A nanobody against a bacterial phosphonomutase

The target was a bacterial phosphonomutase, with this sequence: MGNNEKGAIFRSLHRAGQPLALFNVWDAGSARVVADAGAVALATGSWSVAAANGFVDGEQMPRALMMEVLERIVRATDLPVTVDLESGYGERPEDVAETIAMSIRAGAIGCNLEDSFPSTGELRDVDEAAARIAAARQAADRAGVDYFINARTDVFFKAATETHDERLLDATLARARAYAAAGADGLFVPGLRSPALIRALTAASPLPVNVMRVAETPTLAELAEYGVARISHGPYPYLQAMKTLAALVKQGG

The starting design was a nanobody, numbered here sequentially along its chain: QVQLQESGGGLVQAGDSLRLSCAASGRTFSDLDMGWFRQAPGKEREFVAASFSTDYYRDSVKGRFTISRNNAKNTVYLQMNSLKPEDTAVYYCVAIDVTRPAGTNGLTVEMYWGQGTQVTVSS

The predicted pose of the binder on its target:
């Protein structure tokens, strides 16, 4: 299956109310395991890839090394693969464009691109973040790939859960509109958990909404009912695998 | 099973318009994501346009091509305006069927192709 076919498939999997569940992989082995378990697409998460390779998150892993890991994941499967590009590895929109082009050469058909600075976690201005998404869009179009840009906004992620409210929702929707106009294909809102706020977001968002599932609630069925199109699991699969390995060592010793 | 039949291709001059049609059968049409790919001689097949919850276009055709569908007629269309020689290709209708098997959170996906219709744009 060629990359353009994979791109079309991946786009079709984003259905409000019929969410795509994605699990982050970190190497060829985990990619094969998740694919064999019946996944229809794969994702990487920067935290898990960094940890698996001896780095901390926050763009500390060299970009070239991350792309080598990505290439090995893509070679391990015939499934569409989307990559977590963090903030895009550079200060300028042109740096983001280069990172997108590198990911396409490695065989990815989509990415997460976040609107926070990797060093501080502070949010970029809306216009700055939108310009970076526009550069990513232009780079993908020049490469001729149907490339899914999942714009991650950290508005809720940075705020304590008890402070989540309609003001943060309005800020998120303003970003969503700007990112959609800049060429984003999806909106990823980690940290958002309130059923009422998720429903309001999916009802008003110009983009398919991706949330990160933590703990047992909301359930997959509840998120579907709220109109969610995509569900991410963060570093959780990696952490579970490492916990199991540690348990095996303790039992054998 | 889904069967797809394209029509409307032909030879035109640069600047002209064409409208491609694709009739679908064998499955409930409203459940299918419909799209168009094209393949020029010696090149890989490339995405052109898709109609799902929103319409999506390859950048080089944006503003010139419009995808539309008539669910009552089980037909998807590609209106191609301001045609250029580089638009010369065989155009393929595509249907993507994404389903969730009962009692699971997993998805399955099937991709169906038409036989293609030739579009030739002379300079």
């Amino acid at each position: 299956m060629g990359n353009n076919e994979k791109g079309a498939i991946f786009r079709s999997l984003h259905r409000a109310g019929q969410p795509l569940a994605l699990f982050n992989v970190w190497d060829a082995g985990s990619a094969r395991v998740v694919a064999d378990a019946g996944a229809v697409a794969l994702a990487t998460g920067s935290w898990s890839v960094a940890a698996a390779n001896g780095f901390v998150d926050g763009e500390q892993m060299p970009r070239a090394l991350m792309m080598e890991v990505l290439e090995r994941i893509v070679r391990a499967t015939d499934l569409p693969v989307t990559v977590d590009l963090e903030s895009g590895y550079g200060e300028r929109p042109e740096d983001v464009a280069e990172t997108i082009a590198m990911s396409i050469r490695a065989g990815a058909i989509g990415c997460n691109l976040e609107d926070s600075f990797p060093s501080t976690g502070e949010l970029r201005d809306v216009d700055e973040a939108a310009a970076r998404i526009a550069a990513a869009r232009q780079a993908a179009d020049r490469a001729g790939v149907d490339y899914f840009i999942n714009a991650r906004t950290d508005v809720f992620f940075k705020a304590a859960t008890e402070t989540h409210d309609e003001r943060l929702l309005d800020a998120t929707l303003a970003r969503a509109r700007a990112y959609a106009a800049a060429g984003a294909d999806g909106l990823f809102v980690p940290g958002l958990r309130s059923p009422a706020l998720i429903r309001a977001l999916t009802a008003a968002s110009p983009l398919p909404v991706n949330v990160m599932r933590v703990a047992e609630t909301p359930t997959l069925a509840e998120l579907a009912e709220y109109g969610v199109a995509r569900i991410s699991h963060g570093p959780y699969p990696y952490l579970q695998a490492m916990k199991t390995l540690a348990a095996l060592v303790k039992q054998g010793g | 099973q889904v069967q797809l039949q394209e029509s409307g291709g032909g030879l035109v001059q640069a600047g002209d318009s064409l409208r491609l049609s694709c009739a679908a059968s064998g499955r409930t049409f409203s459940d299918l994501d419909m799209g168009w790919f094209r393949q020029a001689p010696g090149k890989e097949r490339e995405f052109v346009a898709a109609s799902f919850s929103t319409d999506y276009y390859r950048d080089s055709v944006k503003g010139r091509f419009t995808i539309s569908r008539n669910n009552a007629k089980n037909t998807v269309y590609l209106q191609m305006n301001s045609l250029k020689p580089e638009d010369t290709a065989v155009y393929y209708c595509v249907a993507i069927d994404v389903t969730r098997p009962a009692g699971t959170n997993g998805l399955t996906v099937e991709m169906y192709w038409g036989q293609g219709t030739q579009v030739t744009v002379s300079s």

All structures were modelled, and every effect on binding is a computed judgement of the interface rather than a measurement.

The nanobody sat along a helix near the target's amino terminus. Its framework residues Phe37, Arg45 and Trp113 met the target's Asn4, Glu5 and Ala8. From CDR3, Ile96, Val98, Val109 and Met111 covered the helix between Glu5 and Leu13, while Leu107 reached the target's loop residues Gln18, Leu20 and Val40. CDR1 and CDR2 added contacts around the target's Arg11, Ser12 and Arg15. This design served as the first lead.

The first mutant carried F52L in CDR2, where the binder's Phe52 had grazed the target's Arg11 and Ser12. With this swap, predicted binding was reduced. No reliable pose emerged, and such light contact hardly explains the loss, though the ring may have supported its own loop.

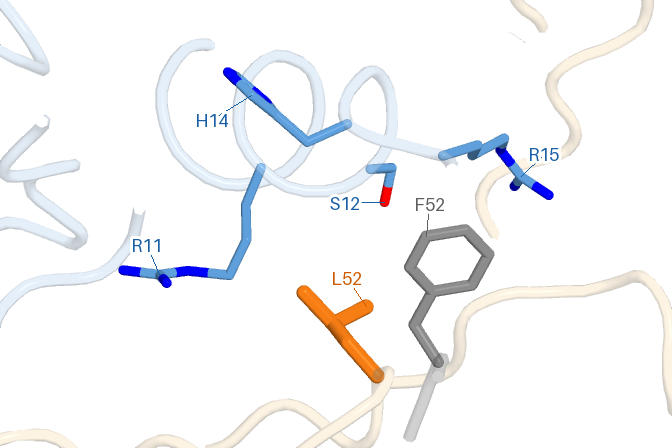
F52L beside the target's Arg11, Ser12, His14 and Arg15, with the old side chain gray, the new one orange and target residues blue. In every panel, a dashed line is a polar contact in that particular model; a bond that most other predictions lack is treated as absent in the text.

R58V replaced a CDR2 arginine that only brushed the target's Gly144. Binding was predicted to be impaired, and the mutant could not be placed with confidence. The contacts offer no clear reason.

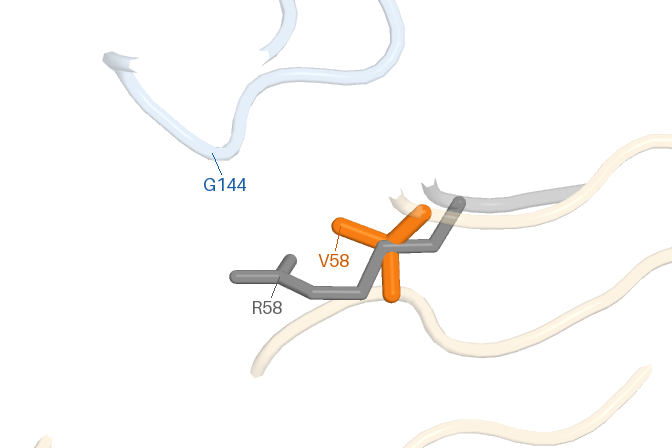
R58V beside the target's Gly144.

M111F altered a CDR3 methionine lying against the target's Glu5 and Ile9. Its modelled binding trailed the current lead's by a wide margin, and its pose was uncertain. A flexible methionine can probably follow the helix surface where a rigid ring cannot.

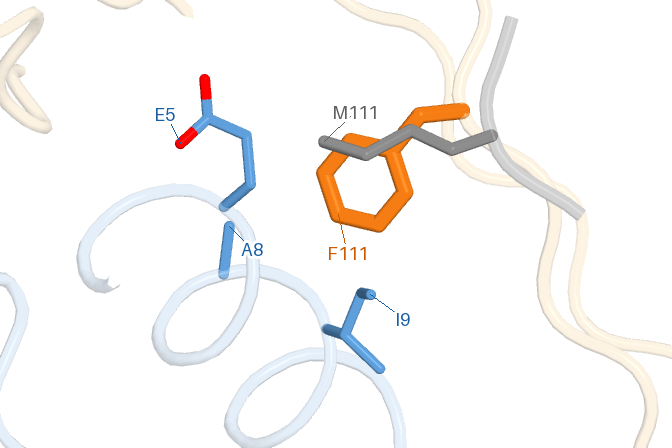
M111F with the target's Glu5, Ala8 and Ile9.

V98S and V109L came together in CDR3. Val98 had rested on the target's Ser12, Leu13 and Arg15, and Val109 on Ile9. The computed verdict was a greatly impaired binder, with no dependable pose. Serine may have given up nonpolar contact, or leucine may have crowded Ile9, but the two effects cannot be separated.

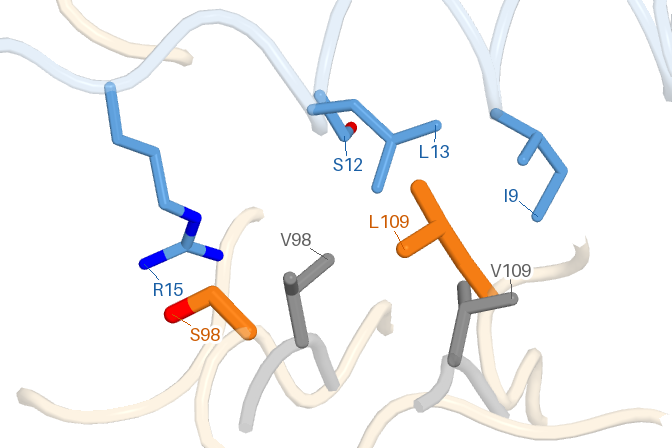
V98S and V109L, laid onto the earlier design's pose, with the target's Ile9, Ser12, Leu13 and Arg15.

R58A was paired with R100Q, removing the arginine near the target's Gly144 and a CDR3 arginine that skimmed its Gln18 and Pro19. This mutant was predicted to fall far short of the current lead and found no convincing pose. Both replacements tried at position 58 had removed length and positive charge, although here the other swap could have been responsible.

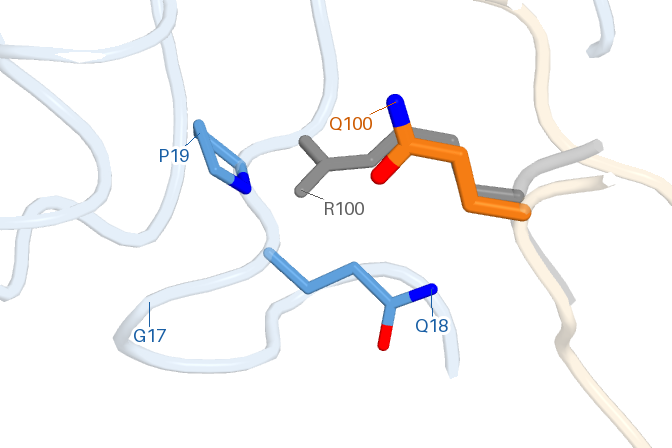
R100Q with the target's Gly17, Gln18 and Pro19.

F52I and I96L changed the ring beside the target's Arg11 and Ser12 and a CDR3 isoleucine seated on its Ala8, Ile9 and Ser12. Computationally, the mutant bound much less favorably than the current lead, and its placement was unresolved. Leucine branches differently from isoleucine and might fit the helix poorly, but the loss of Phe52 had already been costly alone.

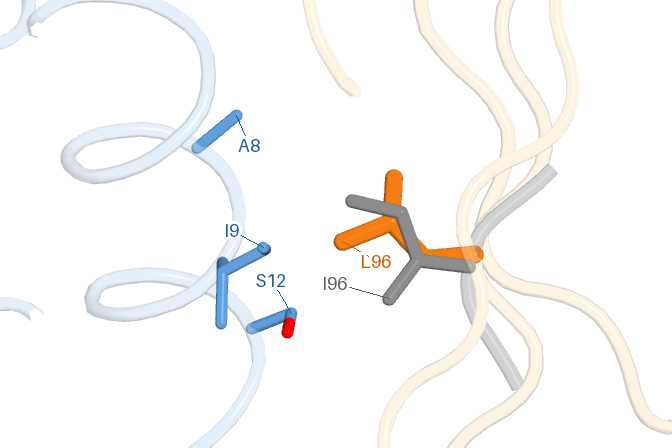
I96L with the target's Ala8, Ile9 and Ser12.

R100S shortened only the arginine at the edge of the target's Gln18 and Pro19. Predicted binding was sharply reduced, again without a trustworthy pose. Taken with the glutamine mutant, this suggests that arginine's reach or charge mattered more than its faint contacts implied.

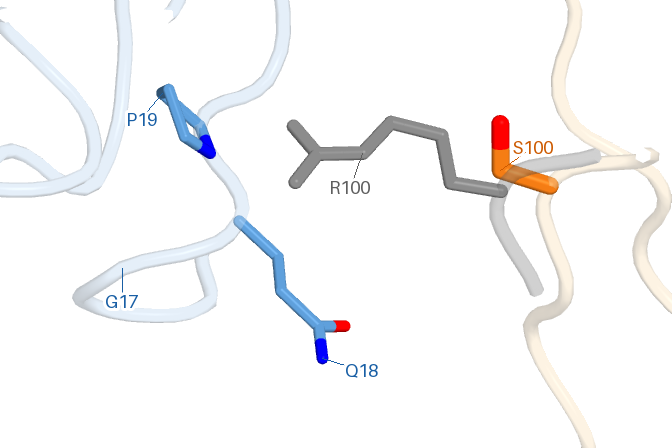
R100S with the target's Gly17, Gln18 and Pro19.

D33Q and D59R replaced two aspartates. In CDR1, Asp33 had formed a hydrogen bond to the target's Ser12 and a salt bridge with Arg15. In CDR2, Asp59 had pressed against the target's like-charged Asp141. Predicted binding improved, and this mutant became the current lead. Gln33 hydrogen-bonded to the backbone of Ser12 and lay against Ser12 and Arg15. Arg59 touched Asp141 and also the target's positively charged Arg137. Relief of the repulsion between aspartates is a plausible reason, as is the new backbone bond, but neither swap was tested alone.

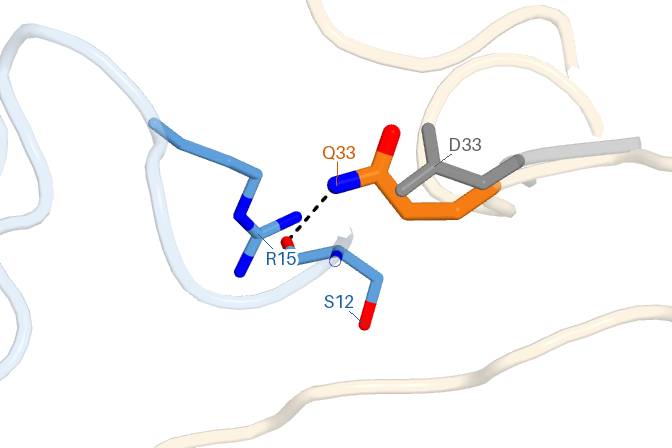
D33Q with the target's Ser12 and Arg15.

Q33R then changed the glutamine that met the target's Ser12 and Arg15. Its modelled binding surpassed that of the current lead, and the swap was kept. Arg33 preserved those contacts, including the backbone bond, and added a hydrogen bond to the target's Gln18. Longer reach and extra hydrogen-bond donors apparently outweighed the like charge of Arg15 nearby.

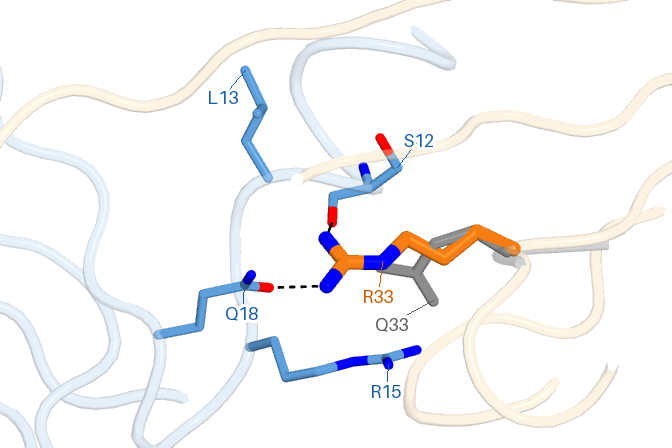
Q33R with the target's Ser12, Leu13, Arg15 and Gln18.

T54Y enlarged a CDR2 threonine that had no lasting contact with the target. The computed verdict was a weaker binder, and the lead stood. Tyr54 reached the target's Leu207 and Pro208, and the binder's Phe47 gained contact with Asp146. However, the binder's Asn105 and Leu107 came away from the target's Leu220 and Leu20, respectively. The ring may have tilted the nanobody at the expense of CDR3.

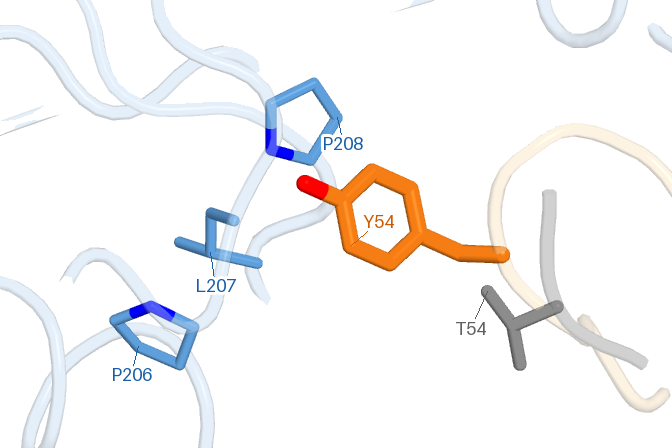
T54Y with the target's Pro206, Leu207 and Pro208.

F52L returned alongside S53G in CDR2. In the current lead, Phe52 lay firmly on the target's Arg11 and Ser12, and Ser53 hydrogen-bonded to the backbone of its His14. The mutant was predicted to underperform the lead badly. Leu52 retained both contacts, whereas Gly53 made no stable one. The lost hydrogen bond and a looser loop may have contributed, although every mutant lacking Phe52 had fared poorly.

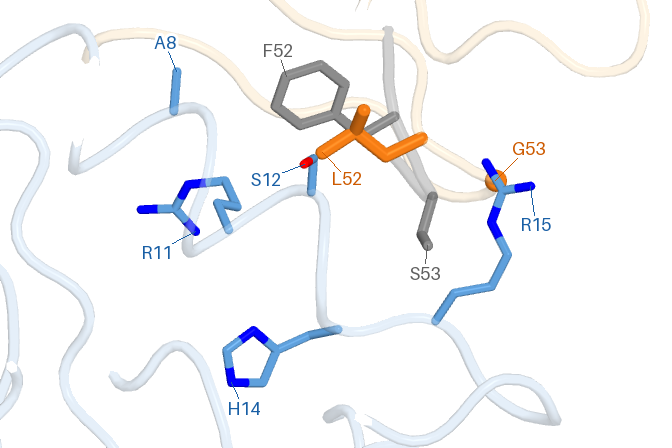
F52L and S53G with the target's Ala8, Arg11, Ser12, His14 and Arg15.

R33K and L107V altered the arginine bonded to the target's Ser12 and Gln18 and the CDR3 leucine resting on its Leu20. In the calculations, this mutant bound far less favorably than the current lead and had no settled pose. Lysine keeps the charge but may not bridge two partners as arginine can, and valine may fall short of Leu20. Either could account for the result.

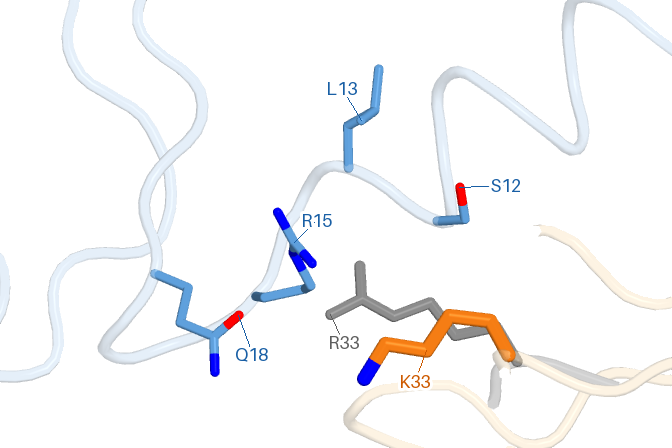
R33K with the target's Ser12, Leu13, Arg15 and Gln18.

S53Y and Y56S changed two CDR2 residues, the serine bonded to the backbone of the target's His14 and a tyrosine lying on its Arg11. Predicted binding was greatly reduced. Tyr53 met the target's Pro208 instead, Ser56 scarcely reached Arg11, and the binder's Phe47 picked up Asp146. The new contacts seemingly could not repay the lost ones. Both mutants at position 53 had given up the His14 bond, though each carried a second swap.

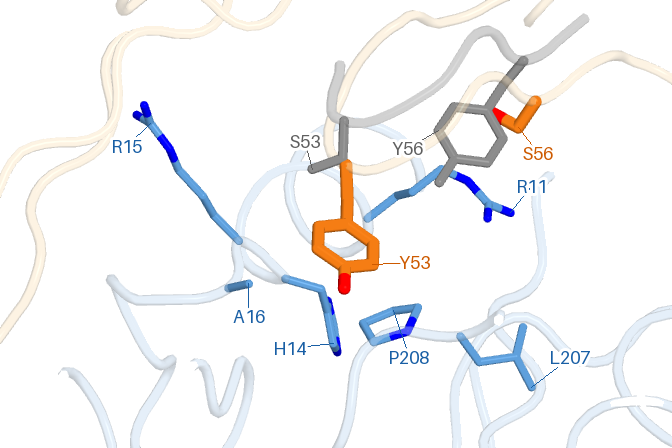
S53Y and Y56S with the target's Arg11, His14, Arg15, Ala16, Leu207 and Pro208.

G106Q added a side chain at a CDR3 glycine that had made no steady contact with the target. Predicted binding improved, and the mutant became the current lead. Gln106 lightly touched the target's Ala21, Phe23, Gly38, Ala39 and Val40. Such slight contacts explain the gain only in part, and replacing glycine may also have steadied the loop.

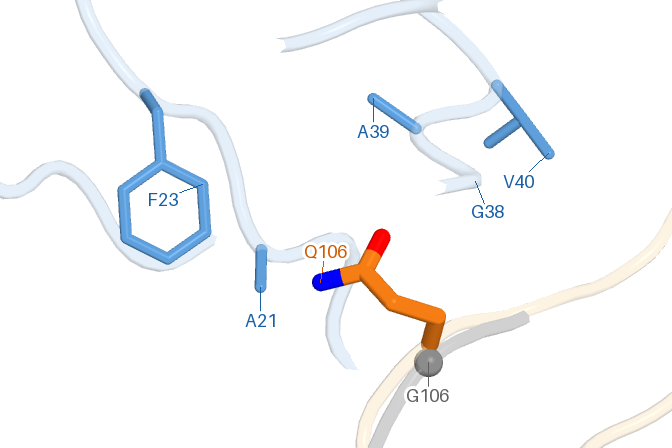
G106Q with the target's Ala21, Phe23, Gly38, Ala39 and Val40.

That mutant was the best design overall, differing from the start by D33R, D59R and G106Q. It had a confidently modelled interface and was predicted to bind far better than the starting design. Its sequence was: QVQLQESGGGLVQAGDSLRLSCAASGRTFSDLRMGWFRQAPGKEREFVAASFSTDYYRRSVKGRFTISRNNAKNTVYLQMNSLKPEDTAVYYCVAIDVTRPAGTNQLTVEMYWGQGTQVTVSS

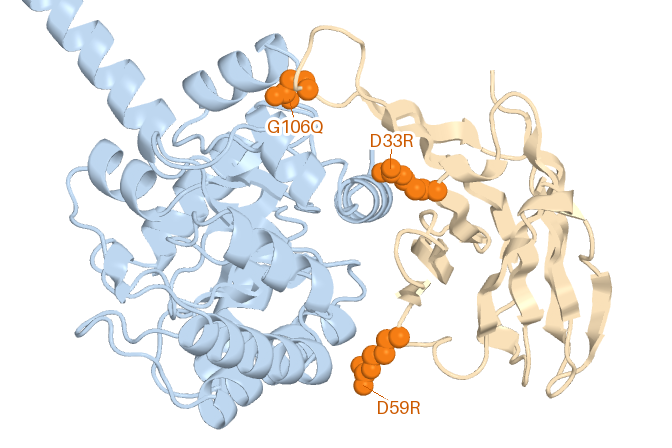
The whole final complex, with the target pale blue, the binder pale orange and side chains that differ from the start as orange spheres.

Against this target, the predictions favor a closely fitted nonpolar surface over the helix from Glu5 to Leu13. The binder supplied it with Ile96, Val98, Val109 and flexible Met111, flanked by framework Phe37 and Trp113. They also favor the aromatic Phe52 and Tyr56 against the target's Arg11, and Leu107 against its Leu20, although several of these positions were changed only in pairs.

In the loop after the helix, the predictions favor hydrogen bonds, largely to the target's backbone. In the final design, the binder's Arg33 bridged Ser12 and Gln18, its small polar Ser53 bonded to His14, and its Arg100 to Pro19. Arginine at binder positions 58 and 59 and glutamine at 106 belong to the favored pattern too. The models argue against a ring at position 111, bulky CDR2 residues reaching toward the target's Pro208, and, less certainly, an acid facing its Asp141. They also caution against trimming a residue merely because its contacts look slight.